Biochemist: Which surface of the target does this minibinder cover? The target is Asr7657 protein from Nostocales, possibly just one domain of it.

Target sequence: MTYMTSIERIGRAQAIQESIAEVLEARFNQVTLELIEQVNKIYELDKLKQLLRRASITESISEFGQQLSQENTDT

Starting binder, 92 residues: SNVSDEELKFAVRVILQVFINEAKVRGDKDAEEKIAKLEEKRESLLSQVPKDQELVLESLLEFLEKNKNFIDPKVFKDLKQDTEQMLEEVRQ

Predicted structure:
Amino acid sequence: MTYMTSIERIGRAQAIQESIAEVLEARFNQVTLELIEQVNKIYELDKLKQLLRRASITESISEFGQQLSQENTDT
Amino acid sequence: SNVSDEELKFAVRVILQVFINEAKVRGDKDAEEKIAKLEEKRESLLSQVPKDQELVLESLLEFLEKNKNFIDPKVFKDLKQDTEQMLEEVRQ
Repeated sequence: MTYMTSIERIGRAQAIQESIAEVLEARFNQVTLELIEQVNKIYELDKLKQLLRRASITESISEFGQQLSQENTDT
Repeated sequence: SNVSDEELKFAVRVILQVFINEAKVRGDKDAEEKIAKLEEKRESLLSQVPKDQELVLESLLEFLEKNKNFIDPKVFKDLKQDTEQMLEEVRQ
């Protein structure tokens, strides 16, 4: 168990990445490869959970994409 | 062995999905072919888990090293470290 801590975290991240894409497609009937690529670069679970919540309430794909750009840039 | 077959199967699935994910995201014209090869590798390794756990882990490490340039270096490091630890547990 202790030897799989990173593998377990990465597996959880993969599930959340998939959920974000599913929510956006369900709400807006589309998701771009660029957006999927940006989401799939994120492995921090707290950030992914935040993005999933955001995907559920965002008004548009464009608004969500701006949130992704913020996550990929240090400020 | 000190590693269960289910734990090793989980590791195989997570590791190969990292590369499948990357291939899907890049969307190259040969992406479907690359994904099919990765899925075939996953199924081959999964079938070998109950037969030879050490061979599966050695194959995963070789795969990771050969393909490390296709994934995030931090992800590669994490996957390699866990895989090496599992291999040590199997060899105990």

Structural biologist: It covers the target's N-terminal loop at Y3 and M4, the following helix from T5 through about Q14, and a patch around I36, E37, N40 and Y43. Binder helices 1 and 4 supply most of the contacts. All the structures and outcomes here are computed from models of the interface, not measured.

Biochemist: What does V14Y/V18N do to the starting binder?

Structural biologist: It causes a large predicted loss. Binder V14, in helix 1, nestles against target I7, I10 and G11 and has a backbone hydrogen bond with target Q14, while binder V18 only grazes the target. The mutant cannot be placed reliably. Tyrosine may be too bulky for the valine's space, but V18N could also contribute.

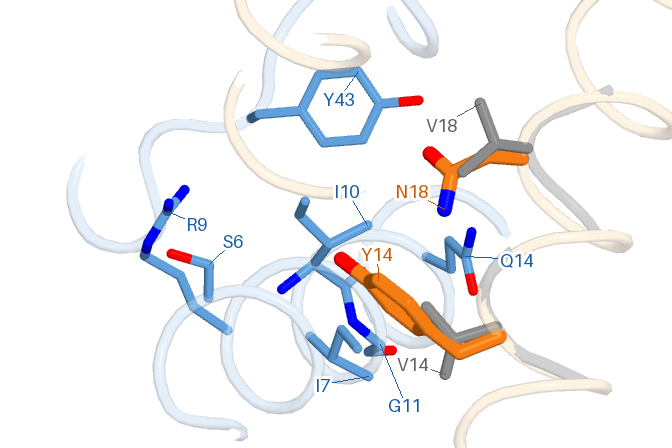
V14Y/V18N laid onto the earlier pose, with old side chains gray, new ones orange, and target residues including I7, I10, G11 and Q14 blue. Only one of the repeated predictions is pictured each time, with dashes for its possible hydrogen bonds; the discussion ignores those that don't recur across predictions.

Biochemist: And A11V/N21H, also in helix 1?

Structural biologist: That mutant is a far poorer predicted binder. Binder position 11 still touches target I7. Binder N21 made only glancing contact, whereas histidine lies against target Q14 and E18 and hydrogen-bonds to target Q17, E18 and N40. However, binder V14 loses target I10 and its backbone bond with target Q14. The new contacts may come at the cost of helix 1's original seating, though neither mutation can be singled out.

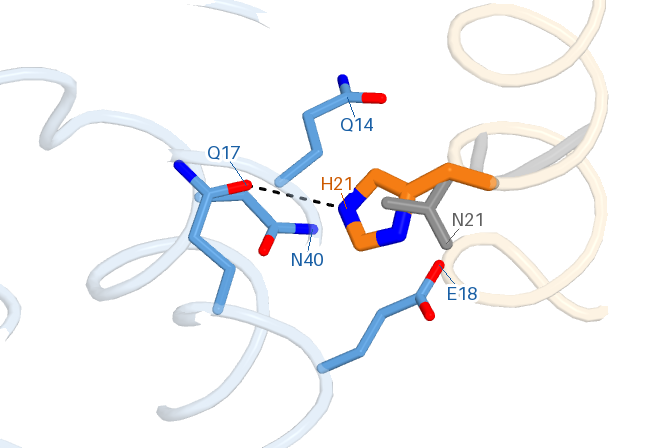
N21H with target Q14, Q17, E18 and N40, the old binder laid onto the new pose.

Biochemist: What about E88A in helix 4?

Structural biologist: It is predicted to be tolerated, without benefit. Neither glutamate nor alanine engages the target there. Binder V25 loses contact with target I36 and N40, at no apparent cost.

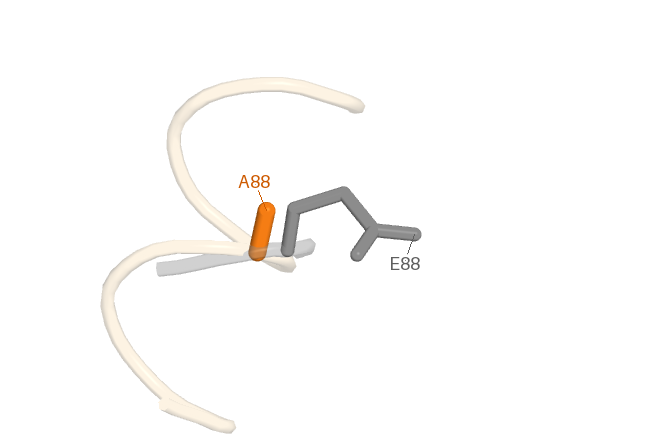
E88A, with no target residue close enough to draw.

Biochemist: How does D82L fare?

Structural biologist: It is predicted to be severely damaging. Binder D82, in helix 4, sits against target Y3, M4, S6 and I7 and hydrogen-bonds to the backbone of target T5, S6 and I7. Those residues begin a helix, where exposed backbone NH groups suit a negatively charged carboxylate. Leucine is similar in size but cannot cap a helix this way, which probably explains why the mutant has no dependable binding pose.

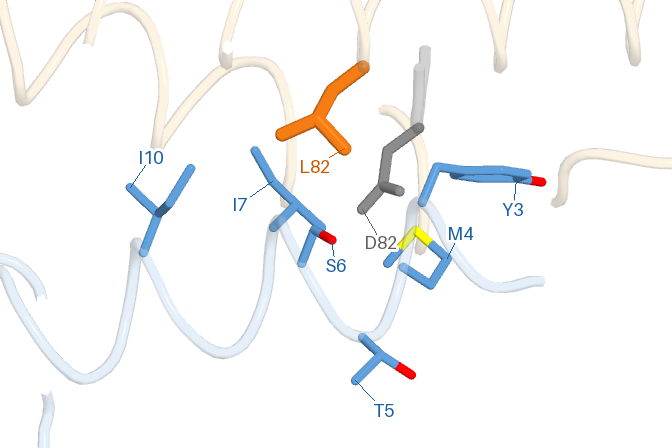
D82L with target Y3, M4, T5, S6, I7 and I10.

Biochemist: What happens with F10N?

Structural biologist: Predicted binding is about unchanged. Binder F10, in helix 1, covers target M4, I7 and E8, while asparagine merely brushes I7. Binder E7 and D82 also lose contact with target M4. The ring seems to contribute less than its contacts suggest.

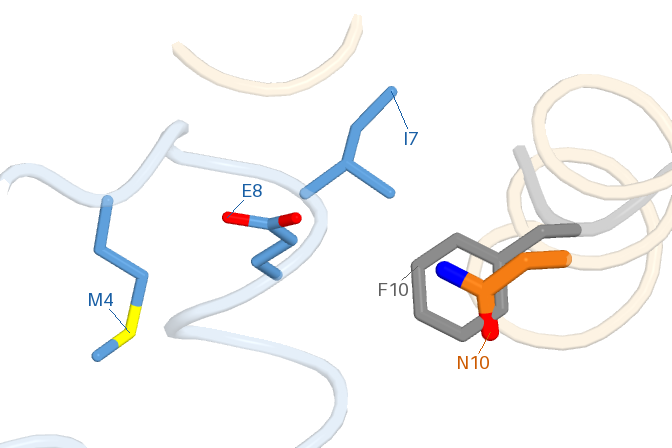
F10N beside target M4, I7 and E8.

Biochemist: And D82L/T83L?

Structural biologist: The pair underperforms badly in silico. Binder T83 only skimmed target I7, and with both leucines no convincing arrangement emerges. D82L alone already brings a large loss, and a second hydrophobic side chain evidently cannot replace the hydrogen bonds to the target backbone.

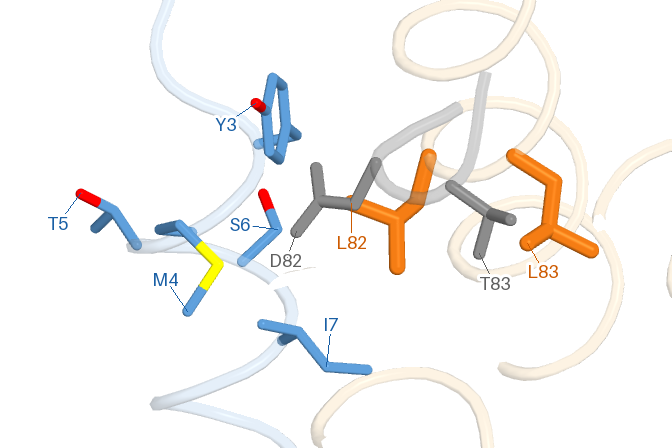
D82L/T83L with target Y3 through I7.

Biochemist: What comes of V14Y/Q17E?

Structural biologist: It is predicted to bind far more weakly. Binder Q17 rested against target Q14, near the site occupied by binder V14, and the mutant's placement is uncertain. Both mutants containing V14Y behave alike, which points to crowding near target I7, I10 and G11, although the tyrosine is never tested alone.

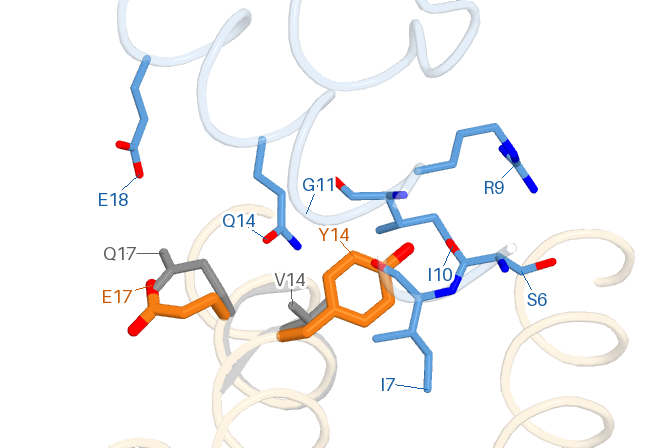
V14Y/Q17E laid onto the earlier pose, with target residues including I7, I10, G11, Q14 and E18.

Biochemist: How about K74Q/Q85D in helix 4?

Structural biologist: There is no clear predicted gain or loss. Binder position 74 stays out of lasting contact, and aspartate at 85 meets target Y3 as glutamine did. That contact seems to accept a shorter, charged side chain.

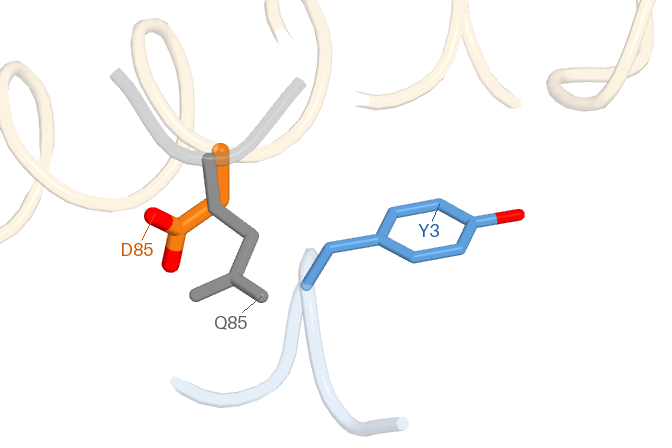
Q85D next to target Y3.

Biochemist: What does N21D do?

Structural biologist: It performs about the same in silico. Binder N21 lightly touches target Q17 and N40, and aspartate keeps only the faint N40 contact. A similarly shaped residue with so little involvement can apparently carry a charge without consequence.

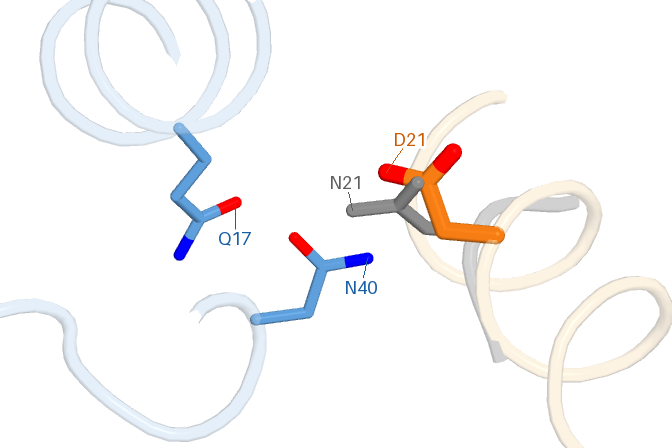
N21D near target Q17 and N40.

Biochemist: And the charge reversal E39K?

Structural biologist: It is predicted to be neutral. Binder position 39 lies in helix 2, and neither side chain holds on to the target, so its charge probably matters little to the interface.

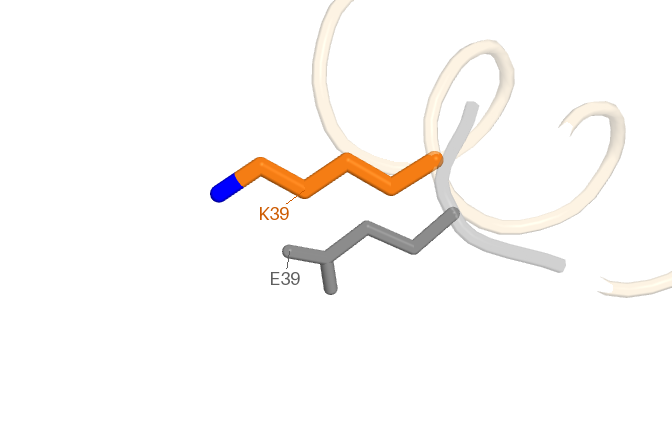
E39K, with no target residue within drawing range.

Biochemist: What about L16M?

Structural biologist: Predicted binding stays level. Although binder position 16 belongs to helix 1, neither leucine nor methionine makes a persistent contact with the target, and the other contacts are unchanged.

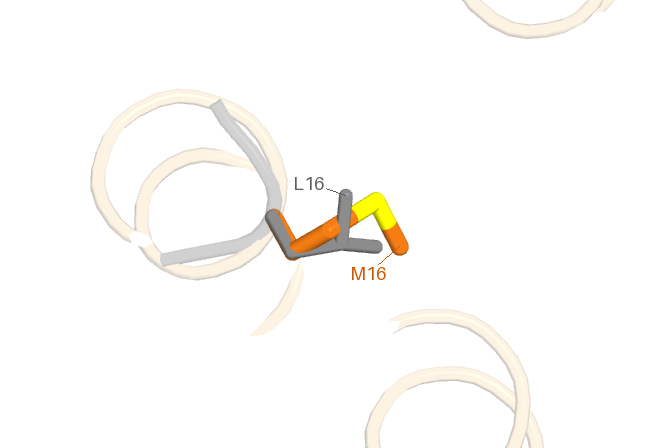
L16M, with no target residue near enough to show.

Biochemist: How does E7L/D82V compare?

Structural biologist: It is a much poorer predicted binder. Binder E7 hydrogen-bonded to target Y3 and touched M4, while binder D82 capped the target helix. Neither new side chain can form hydrogen bonds, and the mutant has no trustworthy pose. Losing the aspartate could be enough, so the share due to E7L is unknown.

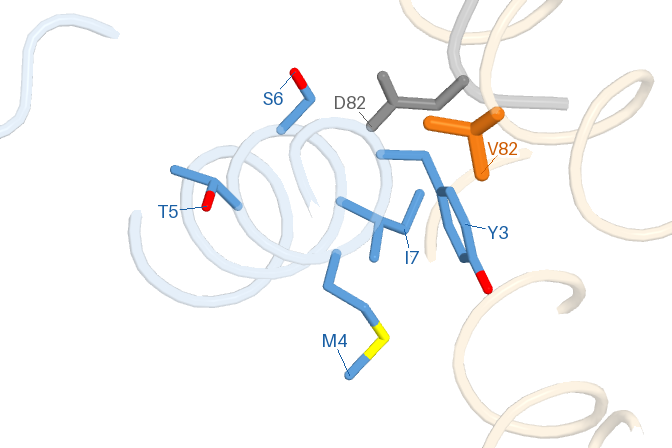
D82V with target Y3 through I7.

Biochemist: And N2H/Q17F?

Structural biologist: That is a predicted loss, so the starting design remains the running best. In the binder's N-terminal loop, position 2 goes from a slight touch to a backbone hydrogen bond with target Y3. Phenylalanine at binder position 17 keeps target Q14 and adds E18. These added contacts don't explain the loss. An aromatic ring may suit those polar neighbors poorly, but the mutations are not separated.

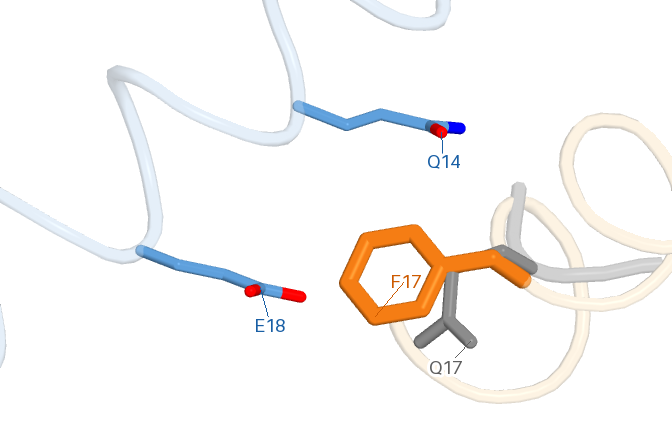
Q17F beside target Q14 and E18.

Biochemist: What does K74R change?

Structural biologist: Predicted binding hardly moves. The binder's lysine had no regular partner on the target, and arginine just reaches target E44. The charges are complementary, but the contact is probably too marginal to matter.

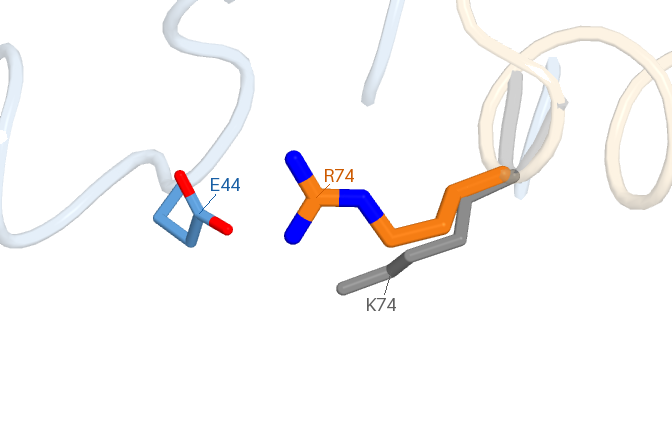
K74R near target E44.

Biochemist: How about V12I/V25T?

Structural biologist: It outperforms the starting design in silico and becomes the running best. Both positions are in binder helix 1, and position 12 engages the target neither before nor after. Binder V25 lay against target I36, E37 and N40, while threonine here retains E37. Its hydroxyl may suit this partly polar patch, or isoleucine may improve the binder's own packing. The contacts don't settle which mutation helps.

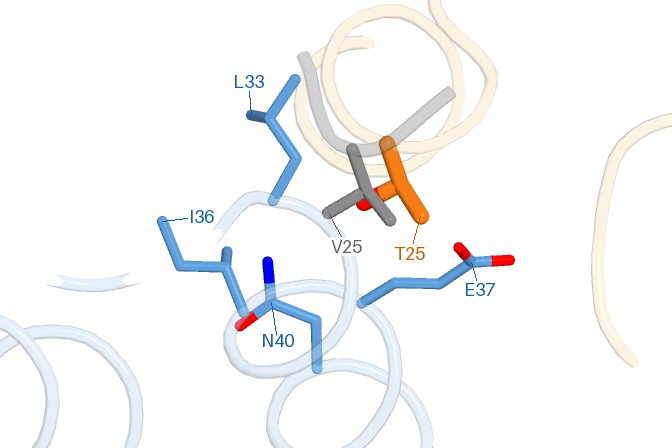
V25T with target L33, I36, E37 and N40.

Biochemist: On that background, what does E22K do?

Structural biologist: It is predicted to be advantageous and is carried forward. Neither residue at this helix 1 position makes a stable target contact, and binder E7 loses some packing against target Y3, so the contacts offer no explanation. Longer-range electrostatics might contribute, with acidic target E37 in the vicinity.

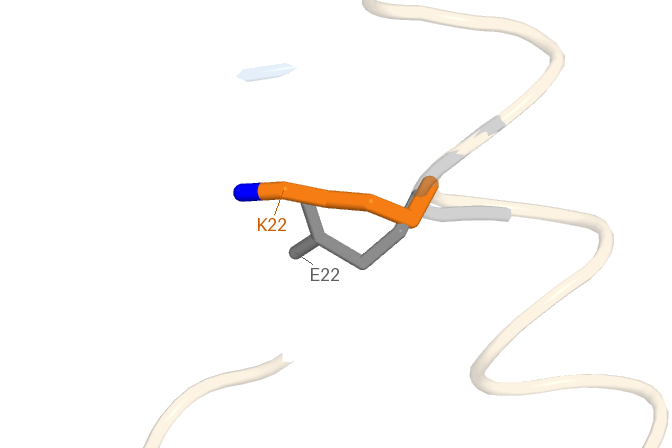
E22K, with no target residue close enough to draw.

Biochemist: And adding R26S?

Structural biologist: The mutant is predicted to bind more tightly and becomes the running best. Neither arginine nor serine at this helix 1 position has a consistent target partner. Binder E7 regains its packing against target Y3, but that is far from the mutation, and the cause of the gain is unclear.

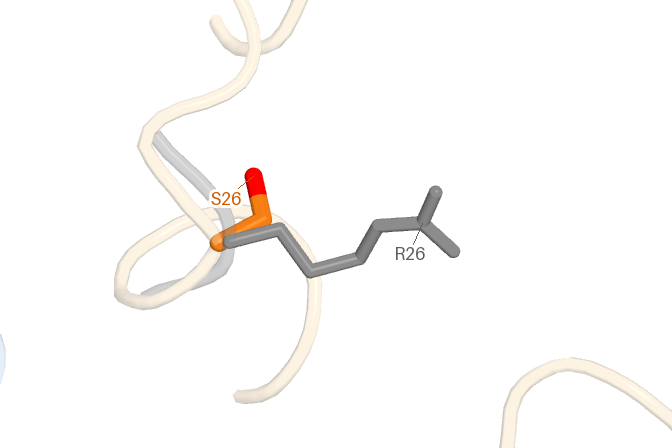
R26S, with no target residue within drawing range.

Biochemist: What happens with E7R?

Structural biologist: It is predicted to be tolerated, roughly matching the running best, and is not kept. Arginine gives up the glutamate's hydrogen bond to target Y3 and its contacts with Y3 and M4. Binder F10 and D82 also lose some packing against that target loop, which suggests these particular contacts are dispensable.

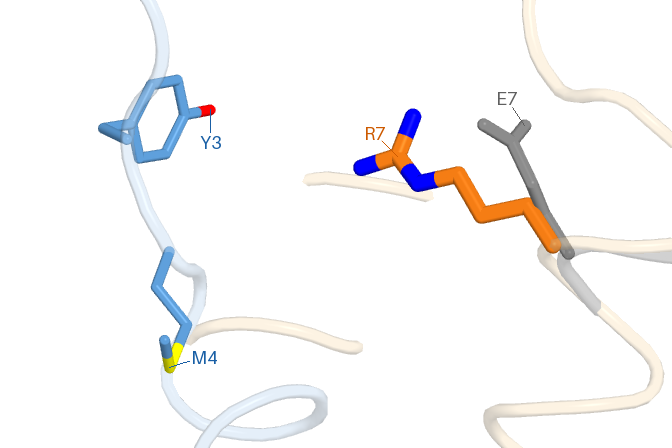
E7R near target Y3 and M4.

Biochemist: And K22Y/D82T?

Structural biologist: The predicted loss is large. Binder position 22 trades a faint contact with target E37 for equally faint ones with target N40 and K41. Threonine at binder position 82 still touches target Y3 and I7, but the hydrogen bonds to the target backbone disappear. A short, neutral side chain probably cannot replace the carboxylate cap, though removing the favorable lysine may cost something too.

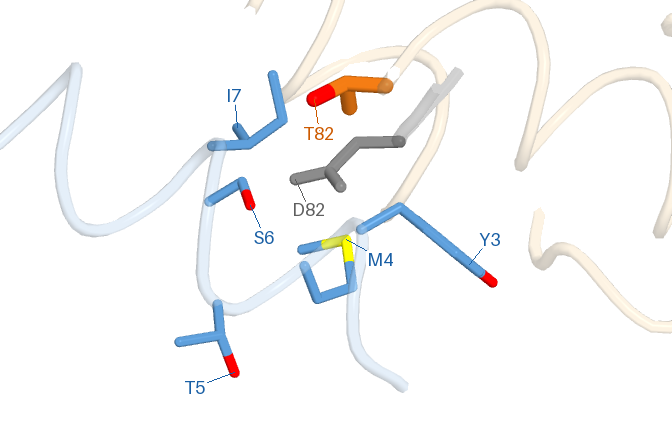
D82T with target Y3 through I7.

Biochemist: Which design is best overall?

Structural biologist: The one carrying V12I/E22K/V25T/R26S. It is a far better predicted binder than the start, and its interface is modelled with confidence.

Final sequence: SNVSDEELKFAIRVILQVFINKAKTSGDKDAEEKIAKLEEKRESLLSQVPKDQELVLESLLEFLEKNKNFIDPKVFKDLKQDTEQMLEEVRQ

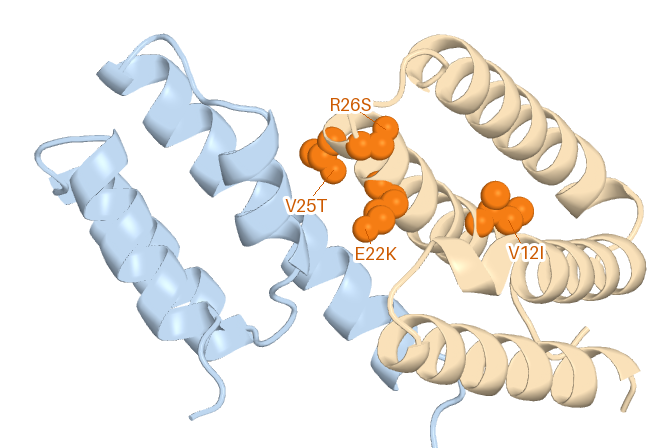
The whole final complex, with the target pale blue, the binder pale orange, and side chains that differ from the start as orange spheres.

Biochemist: So what does this target want from a binder?

Structural biologist: The predictions most clearly favor aspartate at binder position 82, capping the target backbone at T5, S6 and I7. They also favor a compact hydrophobic residue, valine, at binder position 14 against target I7, I10 and G11, although that evidence comes from double mutants. Around these, binder A11, L79 and V75 meet target I7, I10 and Y43 respectively, binder M86 covers target Y3 and M4, and binder D78 forms a salt bridge with target R9. Their individual importance is untested.

Near the target's E37 patch, the predictions favor lysine at binder position 22 and serine at 26, plus threonine at 25 in combination with isoleucine at 12. Binder positions 7, 10 and 85 accept some polar substitutions despite touching the target. The changes to avoid are leucine, valine or threonine at 82 and, more tentatively, bulky rings at 14, 17 and 21, even where they add contacts.